# Fitting an antibody to the helices of H-NS/stpA-binding protein 2

This site on H-NS/stpA-binding protein 2 from Shimwellia poses a mixed chemical problem. Its helices expose hydrophobic side chains beside charged ones, while its loops offer backbone groups for hydrogen bonding. An antibody has to cover the greasy surface without burying polar groups unpartnered.

Target: MLMTVLDYILKFRKINNLESLEKLFDHLNYSLTDSAEIINMYRAADHRRAELVSGGKLFDPGQVPKTIWRFVQ

Starting Fv: VH: QVQLVQSGAEVKKPGSSVKVSCKASGGSFSRSYFSWVRQAPGQGLEWMGGIFPIYGRANYAQKFQGRVTITADESTSTAYMELSSLRSEDTAVYYCARAQAVGLAFFALESSSEYIWGQGTTVTVSS VL: QSALTQPASVSASPGQSITISCTGTSSNIGAFFYVSWYQQHPGKAPKLLIFDDDDRASGVSHRFSGSKSGNTASLTISGLQAEDEADYYCSSYDDYYGFVFGTGTKVTVL

A model of the two together, with the target as the first chain:
């Protein structure tokens, strides 16, 4: 039942631009009631933001280069 | 320089509540994750929960769900943890800790190069 | 509810190296989540030593190093010194329990 961080990464990978990602993020942040899923969703959204600012390059979970985070504004 | 200063020690009776404050200075309050961790005498560290002030959403360890409330006040740069229905086993040092986010990205505690702890607040629950 | 397993104590003489293990599960360390390590001297708040499995926090001696393989992370202290006598905790994120700490290891310098 509870979606993991990986489950949310895969969900967000269906989104191919930052504008659409942030709309889904805002909706989930409003609608989710399980506090454990909220943090899983937040961590996954960070992962997908990093992918999208890298030209859509996919990173394996836990493998986002640290230098990418300066471009997530 | 980033610092966290916690409220002073408290002596409480069983069944009462305690609210511990954690005043942050330096860095971005809203773009941090504030975590609450307690340590009973002679015991290890136990995560209680935390909050992202920018989103206003708290998350809680299952053991404390229903007894703990974590909040943040951006206007005073202060995070709070309130623990209700106190029992003698809640006697512990309560720490706040801050992980600094970079930009819009929020890392879990284990990914932050800066993870600053407050000095701790001793809460004694006397029977 | 969940804790990462560490040895209760480790001891060695000055100048020796020690390694502290931290064993989790596939929902935390084994799920790609990074491990952090903290040092705690008696009466003091914990201090971050290692983040991202193997990166040293600012100002931390190169004598401290971290590594991870599968469900197990390790902290190595080389060139053991008297001031290294402290309690050491690992931590990680868990998909189901949130943040989890290890059980703690007391290091004694003989």

All structures and outcomes here are computed, and none is confirmed by experiment. Numbering is sequential along each chain. Antibody residues are marked heavy or light, and unmarked residues are the target's. Each mutant is compared with the parent, the best design so far.

## 1. Light D55->W/Y93->L

Light D55->W/Y93->L is predicted to be unfavorable for binding. Light W55 rests against K66 but gives up the aspartate's salt bridge. Light L93 still covers I39 and R43 but lacks the tyrosine's hydrogen bond to N40. Either polar loss could be responsible.

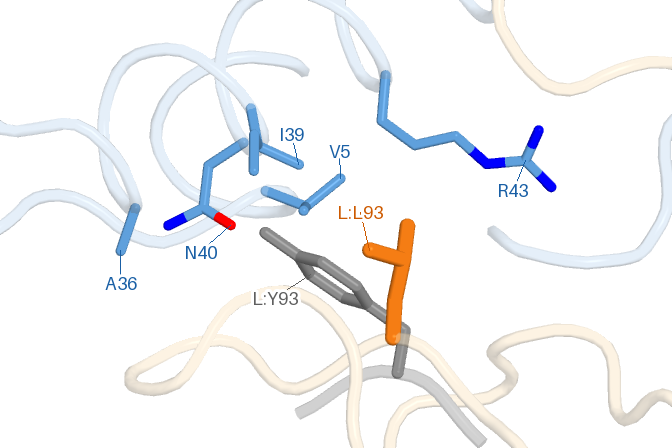
Light Y93->L near I39, N40 and R43, with the old side chain gray, the new one orange and target residues blue. In every panel, a dashed line is a polar contact in that particular model; the text goes by what most predictions agree on, which may be fewer bonds.

## 2. Heavy R57->L/F107->Y

For binding to the target, heavy R57->L/F107->Y is computed to be very harmful. Heavy R57 hydrogen-bonds to the backbone of N29 and L32, whereas leucine only lies against I38 and Y42. Heavy Y107 gains packing with R43 and W69, so the missing arginine bonds are the likelier cause.

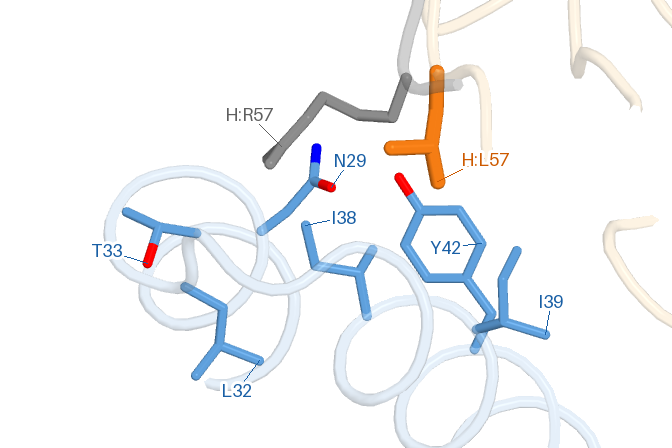
Heavy R57->L beside N29, L32, I38 and Y42.

## 3. Light Y34->H/Y96->F

The model says light Y34->H/Y96->F strengthens the interface, and this mutant becomes the parent. Light H34 keeps the hydrogen bond to the G62 backbone, and light F96 sits on L2 and T4 as the tyrosine does. These unchanged contacts do not explain the gain.

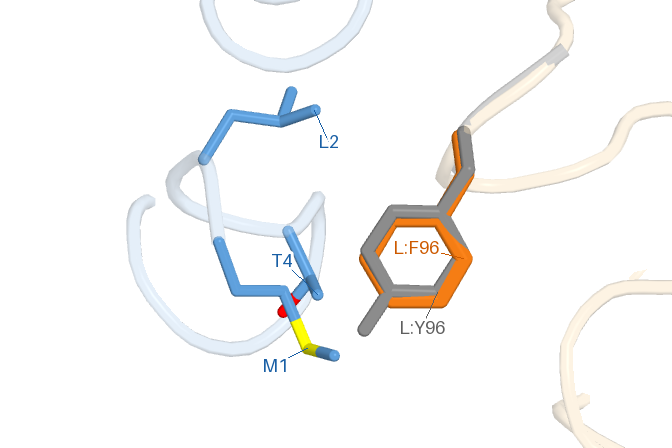
Light Y96->F beside M1, L2 and T4.

## 4. Heavy A105->G/light D95->T

Heavy A105->G/light D95->T is predicted to be strongly unfavorable. Light T95 retains contact with T4 and N40 but loses the hydrogen bond to the V5 backbone, whose amide probably suits a carboxylate. Heavy G105 gives up the alanine's contact with W69, and light F96 slips off T4. The two edits' effects cannot be separated here.

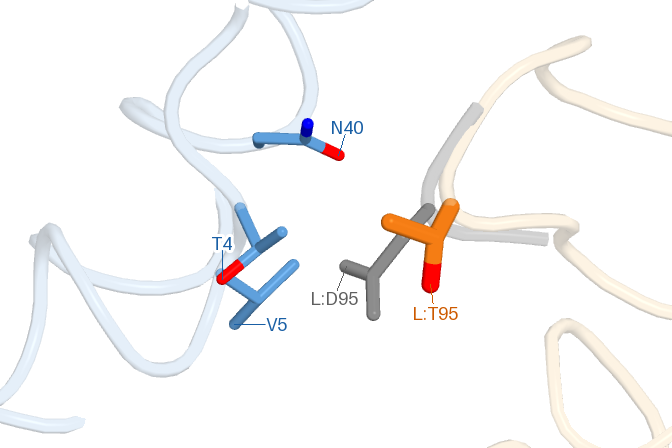
Light D95->T with T4, V5 and N40.

## 5. Heavy F52->I/A105->S

For binding, heavy F52->I/A105->S is expected to be inconsequential, and the parent stays. Heavy I52 loses the ring's packing against I39 and Y42, while heavy S105 trades W69 for a hydrogen bond to D46. Heavy W47 now meets I39, so gains may offset losses.

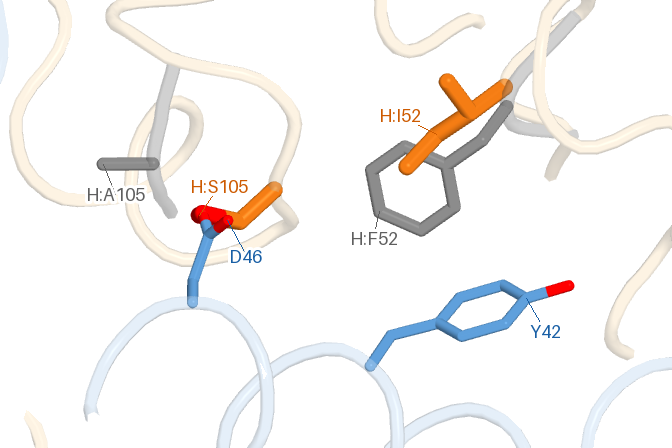
Heavy F52->I/A105->S near Y42 and D46, with the old binder laid onto the new pose.

## 6. Heavy R57->G/light F32->I

In the model, heavy R57->G/light F32->I greatly weakens the interface. Glycine gives up the bonds to N29 and L32 and the contact with I38, and heavy F52 leaves Y42. Light I32 keeps V5 and P61 but misses G62. A second large drop without the arginine points toward that side chain.

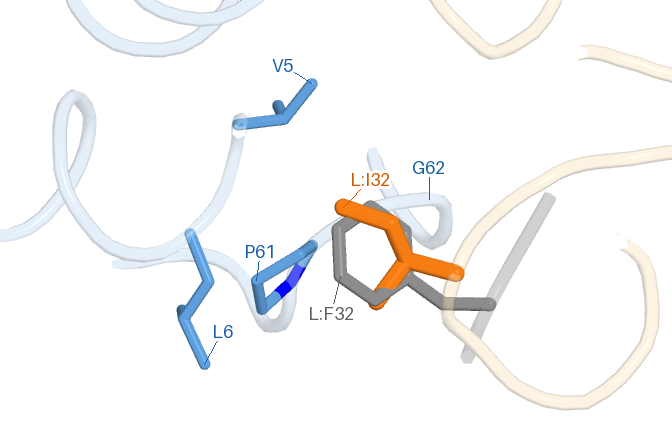
Light F32->I among V5, L6, P61 and G62.

## 7. Heavy Y33->I/N59->I/A108->P

Heavy Y33->I/N59->I/A108->P is predicted to favor binding, and all three edits carry forward. Heavy I59 adds I38 to the asparagine's contacts with S35 and I39, plausibly a better match for this hydrophobic helix face. Heavy P108 reaches W69, where alanine only grazes R43, and heavy I33 loses a marginal contact with I39. No single edit can take the credit.

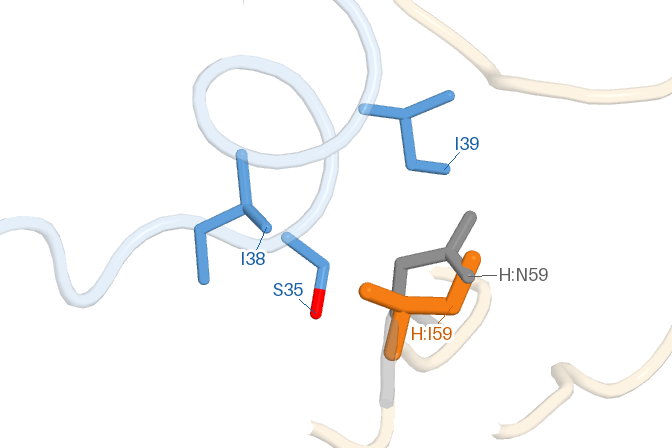
Heavy N59->I against S35, I38 and I39.

## 8. Light F32->W/F33->P

For target binding, light F32->W/F33->P is modelled as harmful. Light W32 keeps P61 but exchanges V5 and L6 for R43, while light P33 loses both V5 and R43. The salt bridge from heavy E110 to R43 and the bond from light H34 to G62 also disappear, suggesting that the disturbance spreads beyond the edited residues.

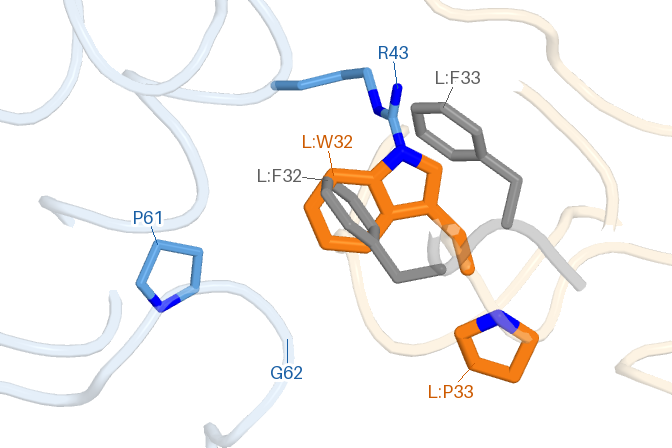
Light F32->W/F33->P near R43, P61 and G62, with the old binder overlaid on the new pose.

## 9. Heavy A58->G/G103->K/light Y93->R

The model has heavy A58->G/G103->K/light Y93->R weakening the interface sharply. Both heavy positions only skim the target, before and after. Light Y93, however, nestles among V5, I39, N40 and R43, and arginine retains just the I39 contact and hydrogen bonding to N40. A positive charge near R43 may add to the cost of losing the ring.

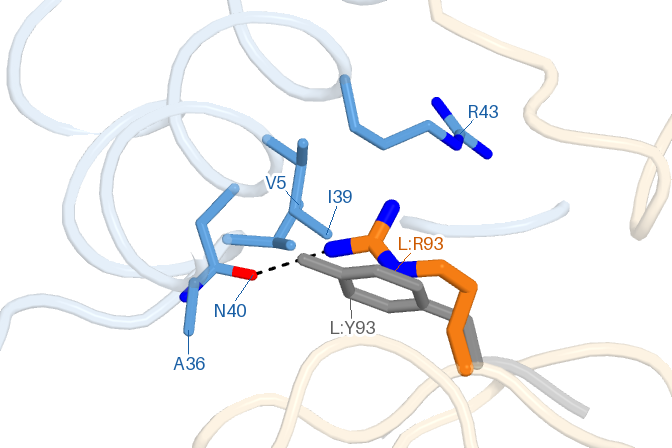
Light Y93->R among V5, I39, N40 and R43.

## 10. Heavy R57->Y/L104->Y/light Y93->R

Heavy R57->Y/L104->Y/light Y93->R is computed to be highly unfavorable. Heavy Y57 leans on N29 without the arginine's hydrogen bonds, and heavy Y104 leaves V72 and Q73 for W69. Light R93 holds only I39. With three regions disrupted, the blame cannot be apportioned.

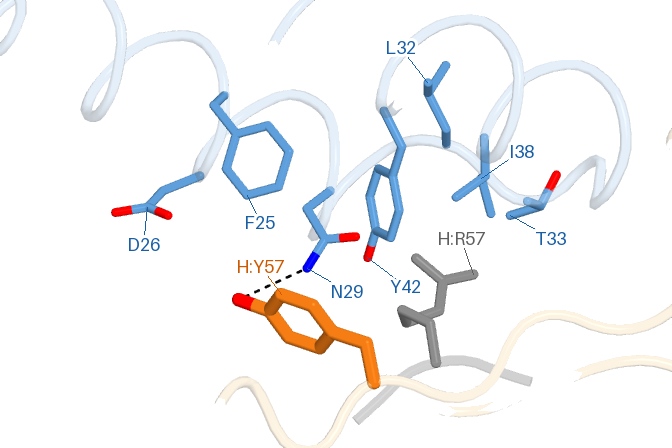
Heavy R57->Y near N29, L32, I38 and Y42.

## 11. Heavy R57->W/A105->T

For binding, heavy R57->W/A105->T is predicted to be very damaging. Heavy W57 touches N29 but loses the backbone bonds, along with I38 and Y42. Heavy T105 swaps W69 and V72 for a hydrogen bond to D46, much like the serine tolerated in mutant 5. Bulk apparently cannot replace the arginine's hydrogen-bond donors.

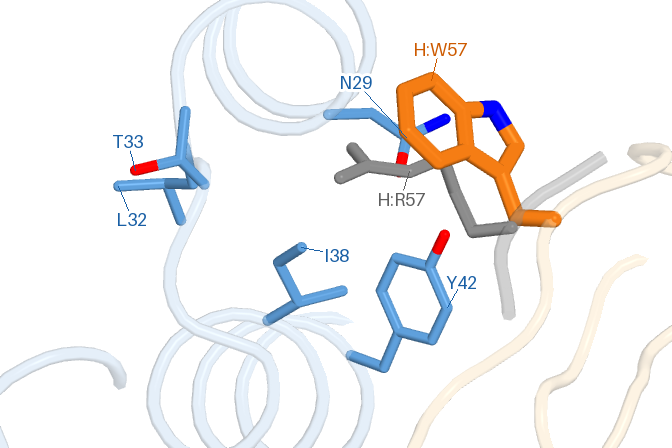
Heavy R57->W beside N29, L32, I38 and Y42.

## 12. Heavy I59->V/F106->Y

The model says heavy I59->V/F106->Y strengthens the interface, making this the new parent. Heavy V59 covers S35, I38 and I39 just as isoleucine does, with one less carbon. Heavy Y106 loses a backbone hydrogen bond to D46 and merely brushes it. The contacts offer no clear reason for the improvement.

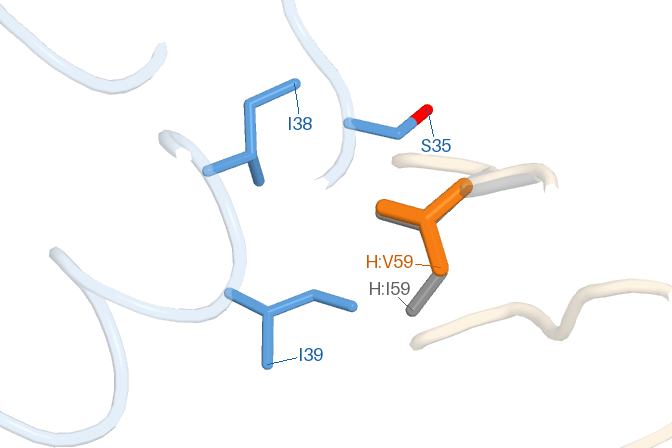
Heavy I59->V against S35, I38 and I39.

## 13. Heavy F107->Y/light F32->A

Heavy F107->Y/light F32->A is predicted to be neutral for binding and is not kept. Light A32 retains P61 but loses V5, L6 and G62, while heavy Y107 adds a hydrogen bond to its packing against W69. Either that bond compensates, or the light F32 ring matters less than its contacts suggest.

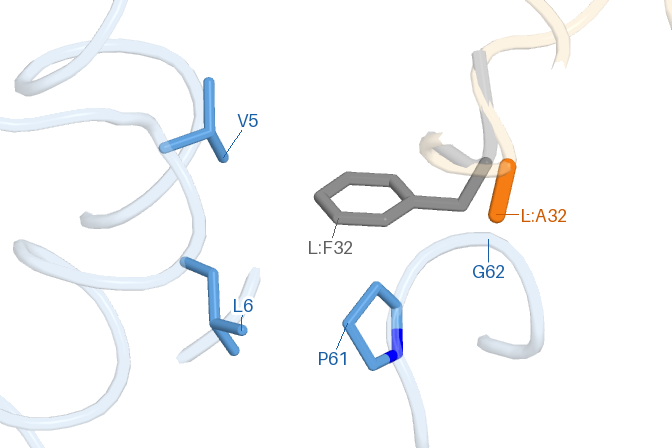
Light F32->A among V5, L6, P61 and G62.

## 14. Heavy Y106->F/P108->S

For modelled binding, heavy Y106->F/P108->S makes little difference, so the parent stands. Before and after, heavy position 106 only grazes D46, and heavy position 108 only grazes R43. Since restoring phenylalanine costs nothing evident here, the valine may matter more in mutant 12, though it is never tested alone.

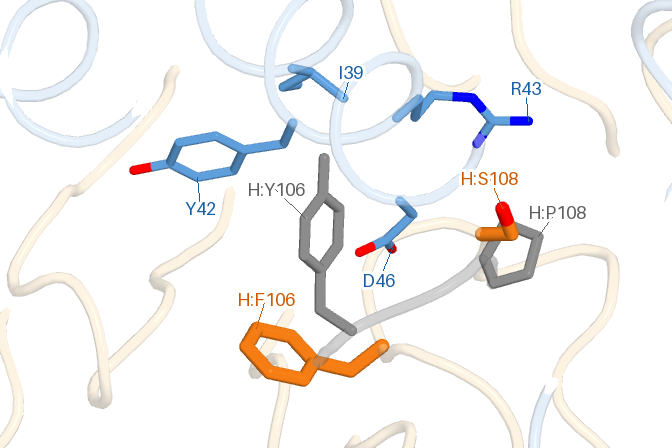
Heavy Y106->F/P108->S near Y42, R43 and D46.

## 15. Heavy A105->G/Y106->G

According to the model, heavy A105->G/Y106->G leaves the interface about as strong, and neither edit is kept. The old residues scarcely reach D46, while both glycines bond to it through their backbones. These side chains look dispensable, which shifts suspicion in mutant 4 toward light D95->T, although the parent differs.

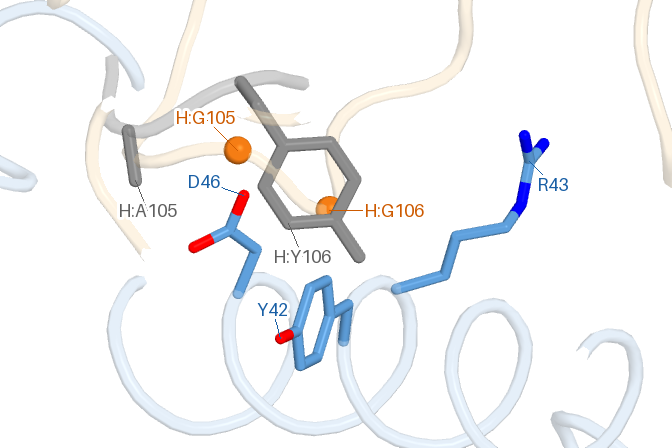
Heavy A105->G/Y106->G near Y42, R43 and D46, with the old binder laid onto the new pose.

## 16. Heavy Y106->D/light D55->Y

Heavy Y106->D/light D55->Y is expected to be neutral for binding, leaving the parent in place. Light Y55 replaces the K66 salt bridge with packing. Heavy D106 trades a glancing contact with D46 for packing and a hydrogen bond with W69, and heavy Y55 gains bonds to N29 and R49. These additions may balance the lost charge pair.

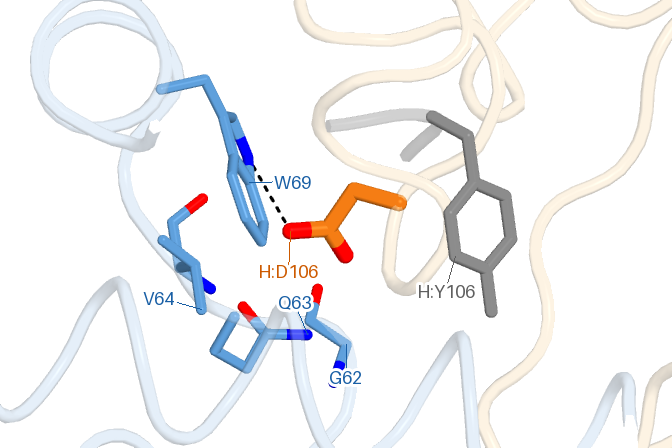
Heavy Y106->D near Q63, V64 and W69, with the old binder overlaid on the new pose.

## The final design and what this target wants

The best design is mutant 12, predicted to bind far better than the start, with a confidently modelled interface. It carries heavy Y33->I/N59->V/F106->Y/A108->P and light Y34->H/Y96->F.

Final Fv: VH: QVQLVQSGAEVKKPGSSVKVSCKASGGSFSRSIFSWVRQAPGQGLEWMGGIFPIYGRAVYAQKFQGRVTITADESTSTAYMELSSLRSEDTAVYYCARAQAVGLAYFPLESSSEYIWGQGTTVTVSS VL: QSALTQPASVSASPGQSITISCTGTSSNIGAFFHVSWYQQHPGKAPKLLIFDDDDRASGVSHRFSGSKSGNTASLTISGLQAEDEADYYCSSYDDFYGFVFGTGTKVTVL

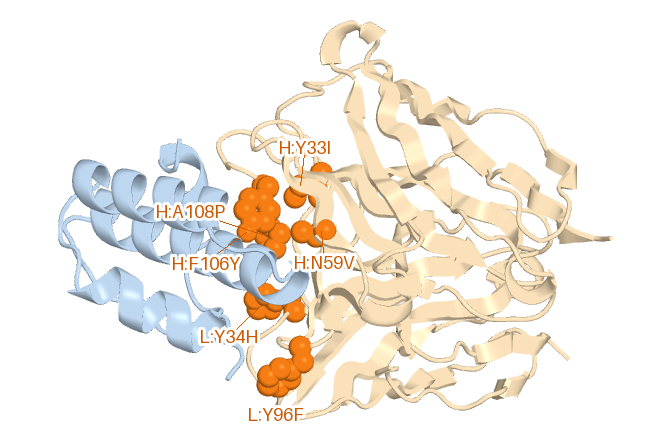
The final complex, with the target pale blue, the binder pale orange and side chains that differ from the start as orange spheres.

The predictions favor well-placed polar anchors surrounded by hydrophobic packing, though every mutant combines edits, so individual roles are inferred. The clearest anchor is heavy R57, donating hydrogen bonds to the backbone of N29 and L32. Light Y93 supplies a ring for I39 and R43 and a hydroxyl for N40, and light D95 offers a carboxylate to the V5 backbone.

Around these, the favored design puts a small branched hydrophobe at heavy position 59, against I38 and I39, and aromatic rings at light positions 33 and 96. Heavy E110 pairs with R43, and light D52 and light D55 with K66. Heavy positions 105 and 106 appear permissive.

The changes to avoid are those that accompany predicted losses: leucine, glycine or an aromatic in place of heavy R57, leucine or arginine for light Y93, threonine for light D95, and light F32->W/F33->P.